Engineer: The target is the RRM domain of embryonic developmental protein tofu-6 from Caenorhabditis elegans.

Target sequence: AGFHIRNIPKAWNDWNLFHVFQNFGKVSYCRVVGQSNDGQVQLGFVNMMSVADADEVRKNLNDGNLIGENFTLKVTDHKN

Starting nanobody, numbered sequentially: EVQLVESGGGLVQAGGSLRLSCVASGIDISTRIMAWYRQPPGNERDWVATINKSTLRYADSVKGRFTVSRDNAKNTLYLQMNSLEPEDTATYYCWDLNNMIWGQGTLVTVSS

Structure prediction before any mutation:
Amino acid sequence: AGFHIRNIPKAWNDWNLFHVFQNFGKVSYCRVVGQSNDGQVQLGFVNMMSVADADEVRKNLNDGNLIGENFTLKVTDHKN
Amino acid sequence: EVQLVESGGGLVQAGGSLRLSCVASGIDISTRIMAWYRQPPGNERDWVATINKSTLRYADSVKGRFTVSRDNAKNTLYLQMNSLEPEDTATYYCWDLNNMIWGQGTLVTVSS
């Protein structure tokens, strides 16, 4: 089960993104893939190993956002 | 500012037990998603365990041997490590996911 991640801080790499999601469930794929048009944030993808792992992520979202002290990740279901 | 200070590391024989502590300041750990990570010598930092409210998650390699807990009155996160193996040798870090903050780490060496 996959997510498209927006609003990733510029300083984060794949490792940072991976470990945020790994705390909710097993991650099968994670990649920071590019920057927003204004270069202020990054975009990425995270696939969870199972539906149950993805559901744990969803339980921790507030209106599609994963909110920290210094970040707000916008998390949407990834559709190809 | 937020600080996390790990302690309790040391040299222990295989099969032994050790309890690590992570004392927090600047945050209330009861409201946080907190984790333990470890960095074996010459390797990358790996996830060990997470506590999110009442939900506990463990890496497969430590499941059944390690227990994460917290004492909210002391603002302290614990990692109880039992049945230690040489491959558990690492520097152990606590982590506040909500703030992306690490402690300094505490070294655990497990001898055979």

Analyst: Every structure and outcome here comes from a computed prediction, with nothing measured in a lab.

Engineer: In the binder's CDR3, W95 rests against target N23. What does W95N do?

Analyst: Computed binding goes down sharply. The variant has no reliable pose, so its contacts are unknown, but asparagine is probably too small to stand in for the broad ring.

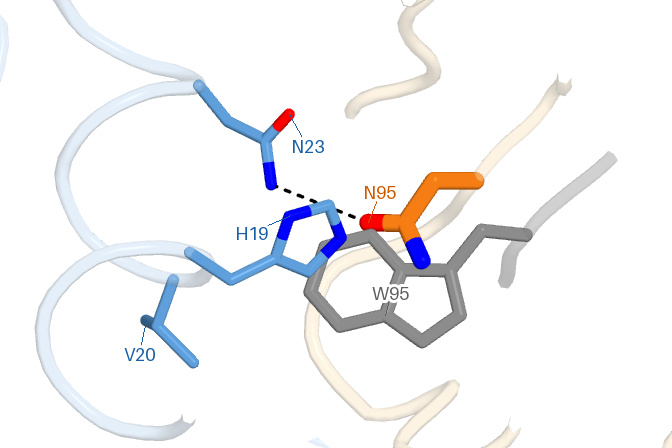
Binder edit W95N, with the old side chain in gray, the new one in orange and target H19, V20 and N23 in blue. Each close-up shows one of several predicted models, with close polar atoms joined by dashes; the text follows the consensus of the predictions, so the two can differ.

Engineer: Nearby, binder L97 touches V20 and N23 on a target helix. How does L97W fare?

Analyst: It is far superior by the score and becomes the best design so far. Tryptophan keeps both contacts, hydrogen-bonds to the backbone of target V20, and reaches target F24, L66, I67 and F71. It seems to fill a hydrophobic patch that leucine leaves mostly uncovered.

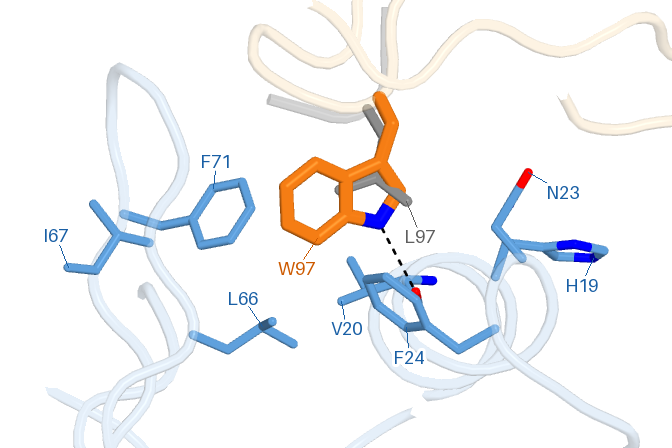
L97W among target V20, N23, F24, L66, I67 and F71.

Engineer: Binder R57, in CDR2, hydrogen-bonds to the backbone of target Q22 and lies against F24 and G25. What about R57Q?

Analyst: That is predicted to impair binding, so arginine stays. Glutamine touches target F24 and bonds to its backbone, but loses Q22 and G25. Arginine's longer reach may suit this helix end better.

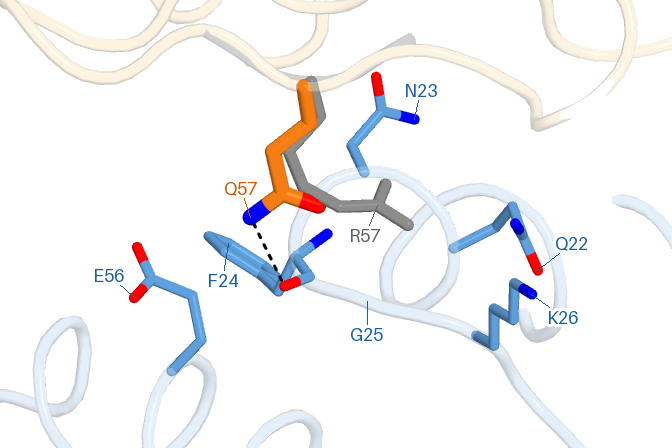
R57Q beside target Q22, F24 and G25.

Engineer: Binder W97 spans the target patch from V20 to F71. What happens with W97M?

Analyst: The variant is far inferior by the score. Methionine holds only target V20 and F24, although binder W95 regains contact with target N23. A slim, flexible chain probably cannot replace the ring's surface and hydrogen bond.

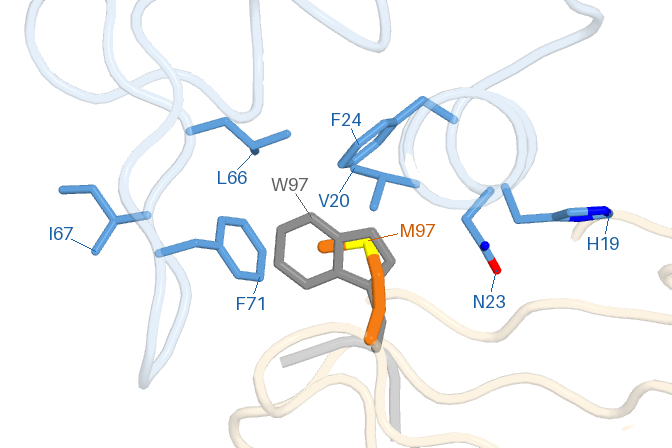
W97M with target V20, F24, L66, I67 and F71.

Engineer: In CDR2, binder T55 only grazes target E56. And T55Y?

Analyst: Computed binding drops steeply. Tyrosine touches target F24 and E56 and bonds to the backbone of N23, while binder N52 loses its hydrogen bond to target N60. The bulk may disturb the loop's fit, though the contacts alone don't explain so large a drop.

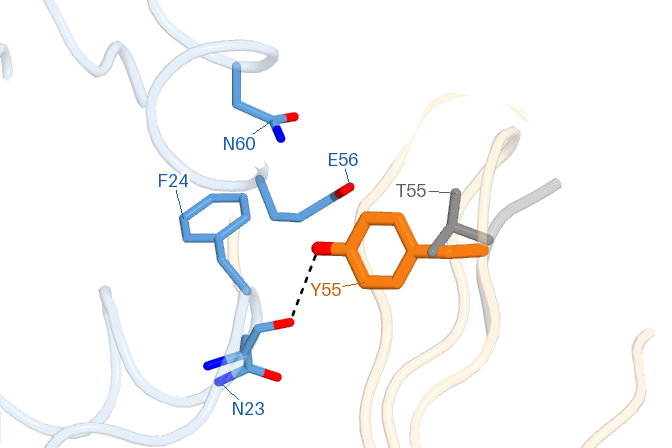
T55Y near target N23, F24, E56 and N60.

Engineer: Binder I33, in CDR1, leans on target F24. Does I33V change anything?

Analyst: Predicted binding is about the same, and isoleucine stays. Valine still meets target F24, so the extra carbon appears dispensable.

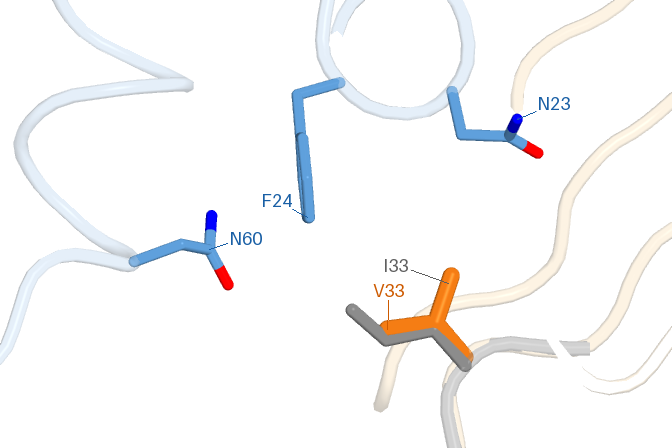
I33V next to target N23, F24 and N60.

Engineer: Binder M100, in CDR3, sits against target W12, V20 and F71. What comes of M100W?

Analyst: The two are level by the score, so methionine is kept. Tryptophan retains those contacts and adds target N16, while binder W95 loses touch with target H19. The site seems to accept a larger hydrophobic group without net gain.

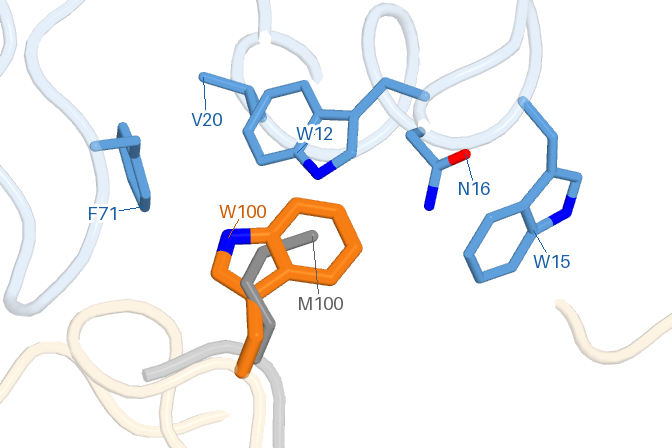
M100W with target W12, N16, V20 and F71.

Engineer: And M100E, replacing that same methionine against target W12, V20 and F71?

Analyst: It is predicted to impair binding severely. Glutamate touches target W12 and F71 but loses V20, and binder W95 again loses target H19. Since that last loss also comes with M100W, the likelier cause is a charge placed among nonpolar side chains.

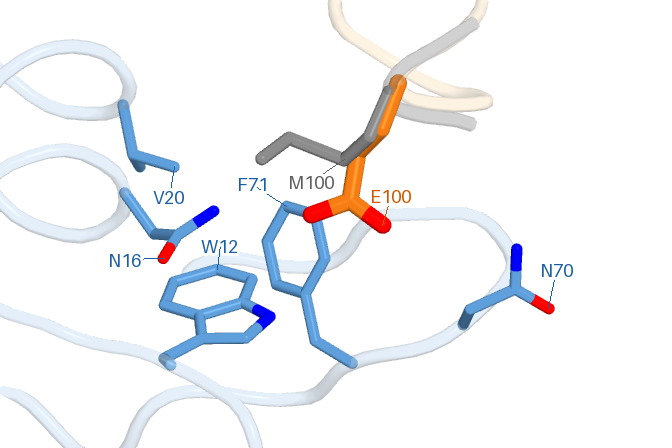
M100E beside target W12, V20 and F71.

Engineer: Binder W97 covers the hydrophobic patch and bonds to target V20's backbone. How does W97S compare?

Analyst: Computed binding goes far down, and no dependable pose emerges. Small, polar serine presumably leaves the patch bare.

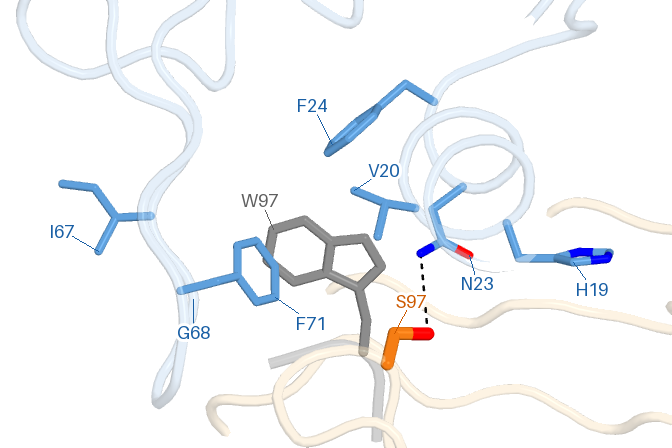
W97S near target V20, F24, I67 and F71.

Engineer: Binder A35, in CDR1, makes only faint contact with target N23. What does A35H give?

Analyst: A variant far inferior by the score. Its placement on the target is uncertain, but there may be no room for a ring so close to target N23.

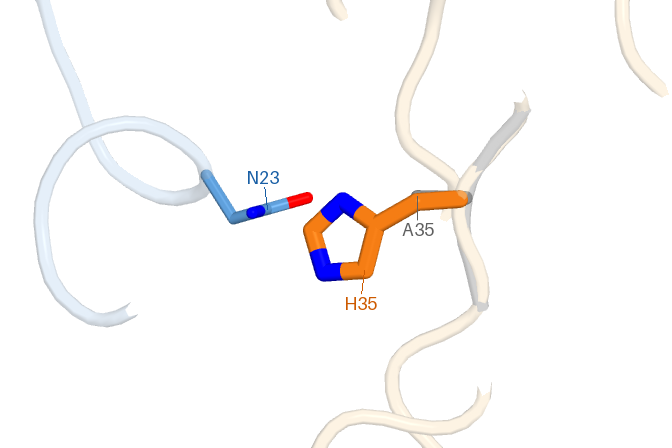
A35H laid onto the earlier design's pose, beside target N23.

Engineer: Binder T50, in CDR2, both touches and hydrogen-bonds to target N23. What about T50Q?

Analyst: The edit is predicted to impair binding greatly, leaving no trustworthy pose. Glutamine can hydrogen-bond too, but its length probably misplaces the polar group or crowds the site.

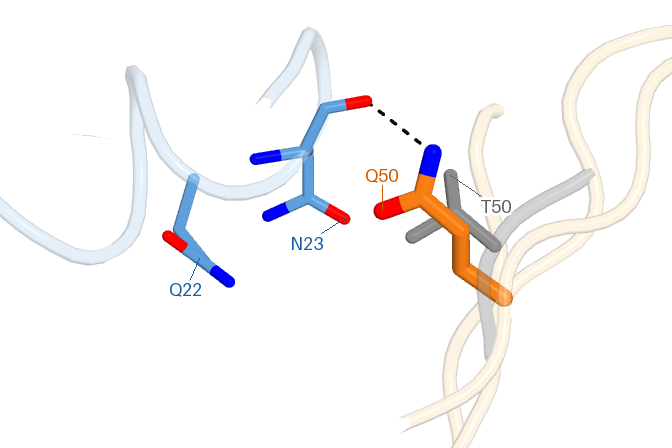
T50Q with target Q22 and N23.

Engineer: In the same loop, binder N52 hydrogen-bonds to target N60. How does N52S do?

Analyst: Computed binding hardly moves, and asparagine stays. Serine makes no consistent contact with the target, which suggests the bond contributes little. Its loss is therefore unlikely to explain the T55Y result by itself.

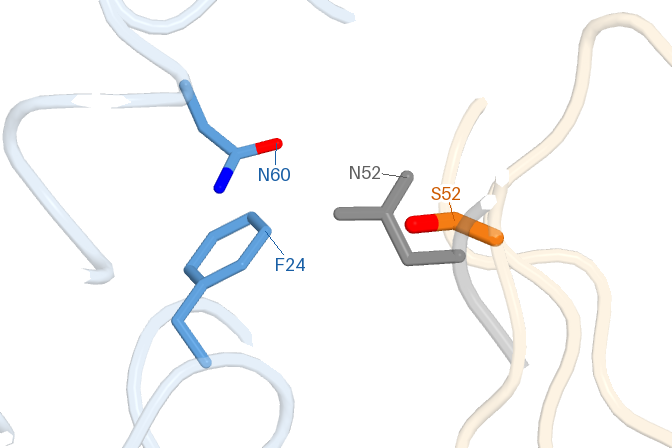
N52S near target F24 and N60.

Engineer: Binder R32, in CDR1, forms a salt bridge with E69 in a target loop. What follows from R32H?

Analyst: Computed binding goes up, and this variant, carrying L97W+R32H, is now the best design so far. Histidine rests against target E69 without the salt bridge. The contacts don't explain the gain, though a compact ring may be less costly to hold in place than a long, flexible arginine.

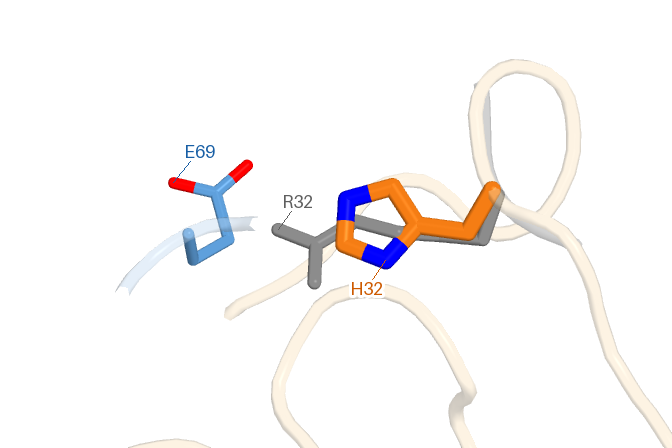
R32H beside target E69.

Engineer: With binder H32 in place, W97 still covers the patch around target F24 and F71. What does W97L do?

Analyst: By the score, it is far inferior to the best design so far. Leucine again touches only target V20 and N23, so the ring's wider reach and backbone bond seem to matter here as well.

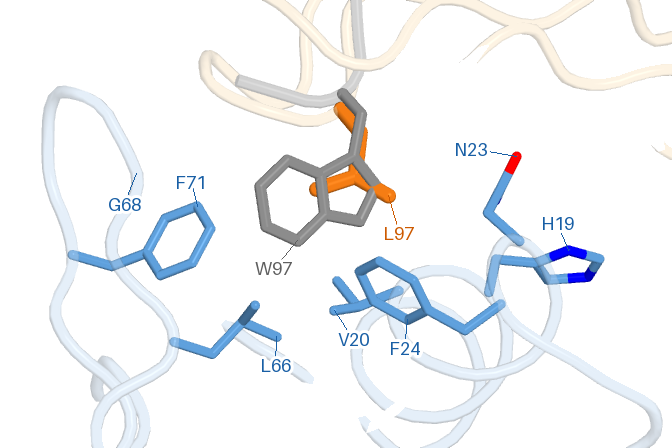
W97L among target V20, N23, F24, L66 and F71.

Engineer: Binder A35 just brushes target N23. How about A35S?

Analyst: Computed binding falls a long way, with no clear pose to inspect. Serine adds only a hydroxyl, so together with A35H this suggests a spot that tolerates little extra size or polarity.

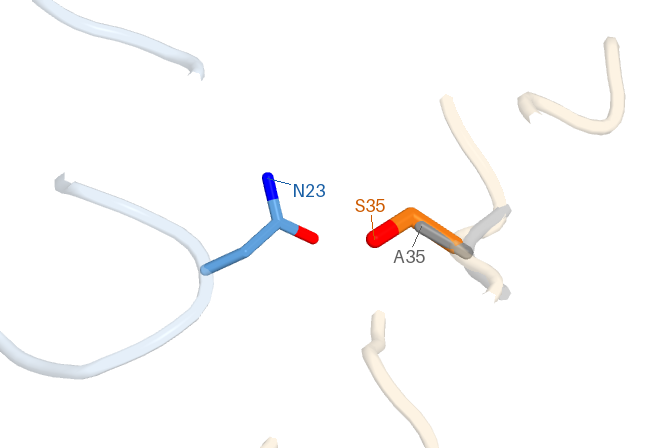
A35S laid onto the earlier design's pose, with target N23.

Engineer: Binder W95 now lies against target H19. What happens with W95H?

Analyst: It is predicted to impair binding heavily. Histidine keeps no lasting contact with the target. Like asparagine, it probably lacks the bulk and nonpolar surface to meet the helix.

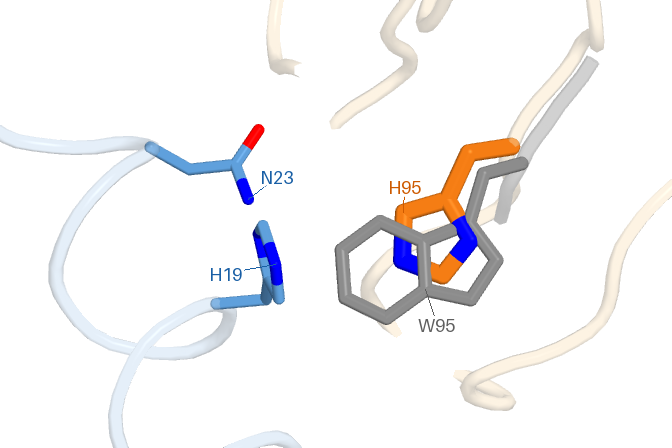
W95H near target H19 and N23.

Engineer: Binder W97 touches target V20, N23, F24, L66, I67 and F71. And W97Y?

Analyst: That variant is much inferior by the score and has no convincing pose. An aromatic ring alone seems insufficient, perhaps because tyrosine has a different outline and carries its hydrogen-bond donor elsewhere.

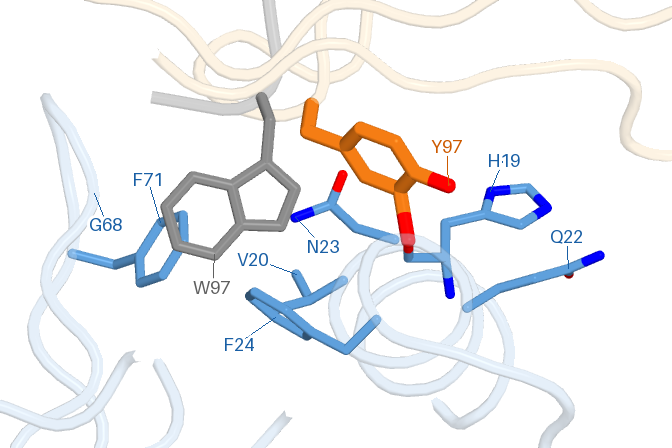
W97Y with target V20, N23, F24 and F71.

Engineer: From those same contacts, how does W97M fare now that the binder has H32?

Analyst: Computed binding again goes down sharply. Methionine reaches only target V20 and F24, and the CDR1 edit apparently cannot make up for the lost coverage.

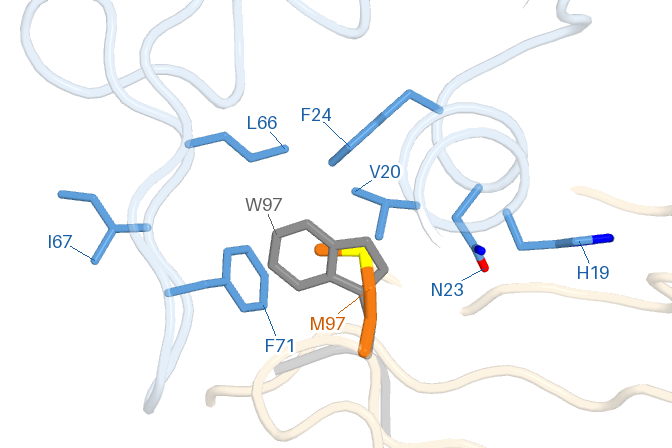
W97M beside target V20, F24, L66, I67 and F71.

Engineer: Which design comes out best overall?

Analyst: The one with L97W+R32H. It is far superior to the start by the score, and its interface is predicted with confidence.

Final sequence: EVQLVESGGGLVQAGGSLRLSCVASGIDISTHIMAWYRQPPGNERDWVATINKSTLRYADSVKGRFTVSRDNAKNTLYLQMNSLEPEDTATYYCWDWNNMIWGQGTLVTVSS

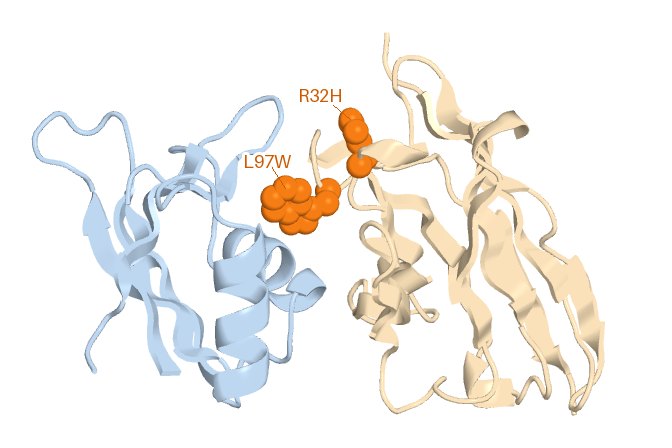
The whole final complex, with the target in pale blue, the binder in pale orange and binder H32 and W97 as orange spheres.

Engineer: So what does this target want from a binder?

Analyst: The predictions favor large nonpolar side chains in CDR3. Above all, they favor tryptophan at binder position 97, covering target V20, F24, L66, I67 and F71 while bonding to V20's backbone. They also favor tryptophan at 95 against target H19, and methionine or tryptophan at 100 against target W12, V20 and F71.

Around target N23, the preference is for the binder's small A35 and short, hydrogen-bonding T50. Histidine is favored over arginine at 32, and arginine over glutamine at 57, while valine at 33 and serine at 52 are tolerated. The binder's framework adds modelled contacts through Y37, W47, W102 and a salt bridge from D60 to target K26, though no variant tests them.

The predictions argue against shrinking either CDR3 tryptophan, putting a negative charge at 100, enlarging 35 or 50, or placing tyrosine at 55.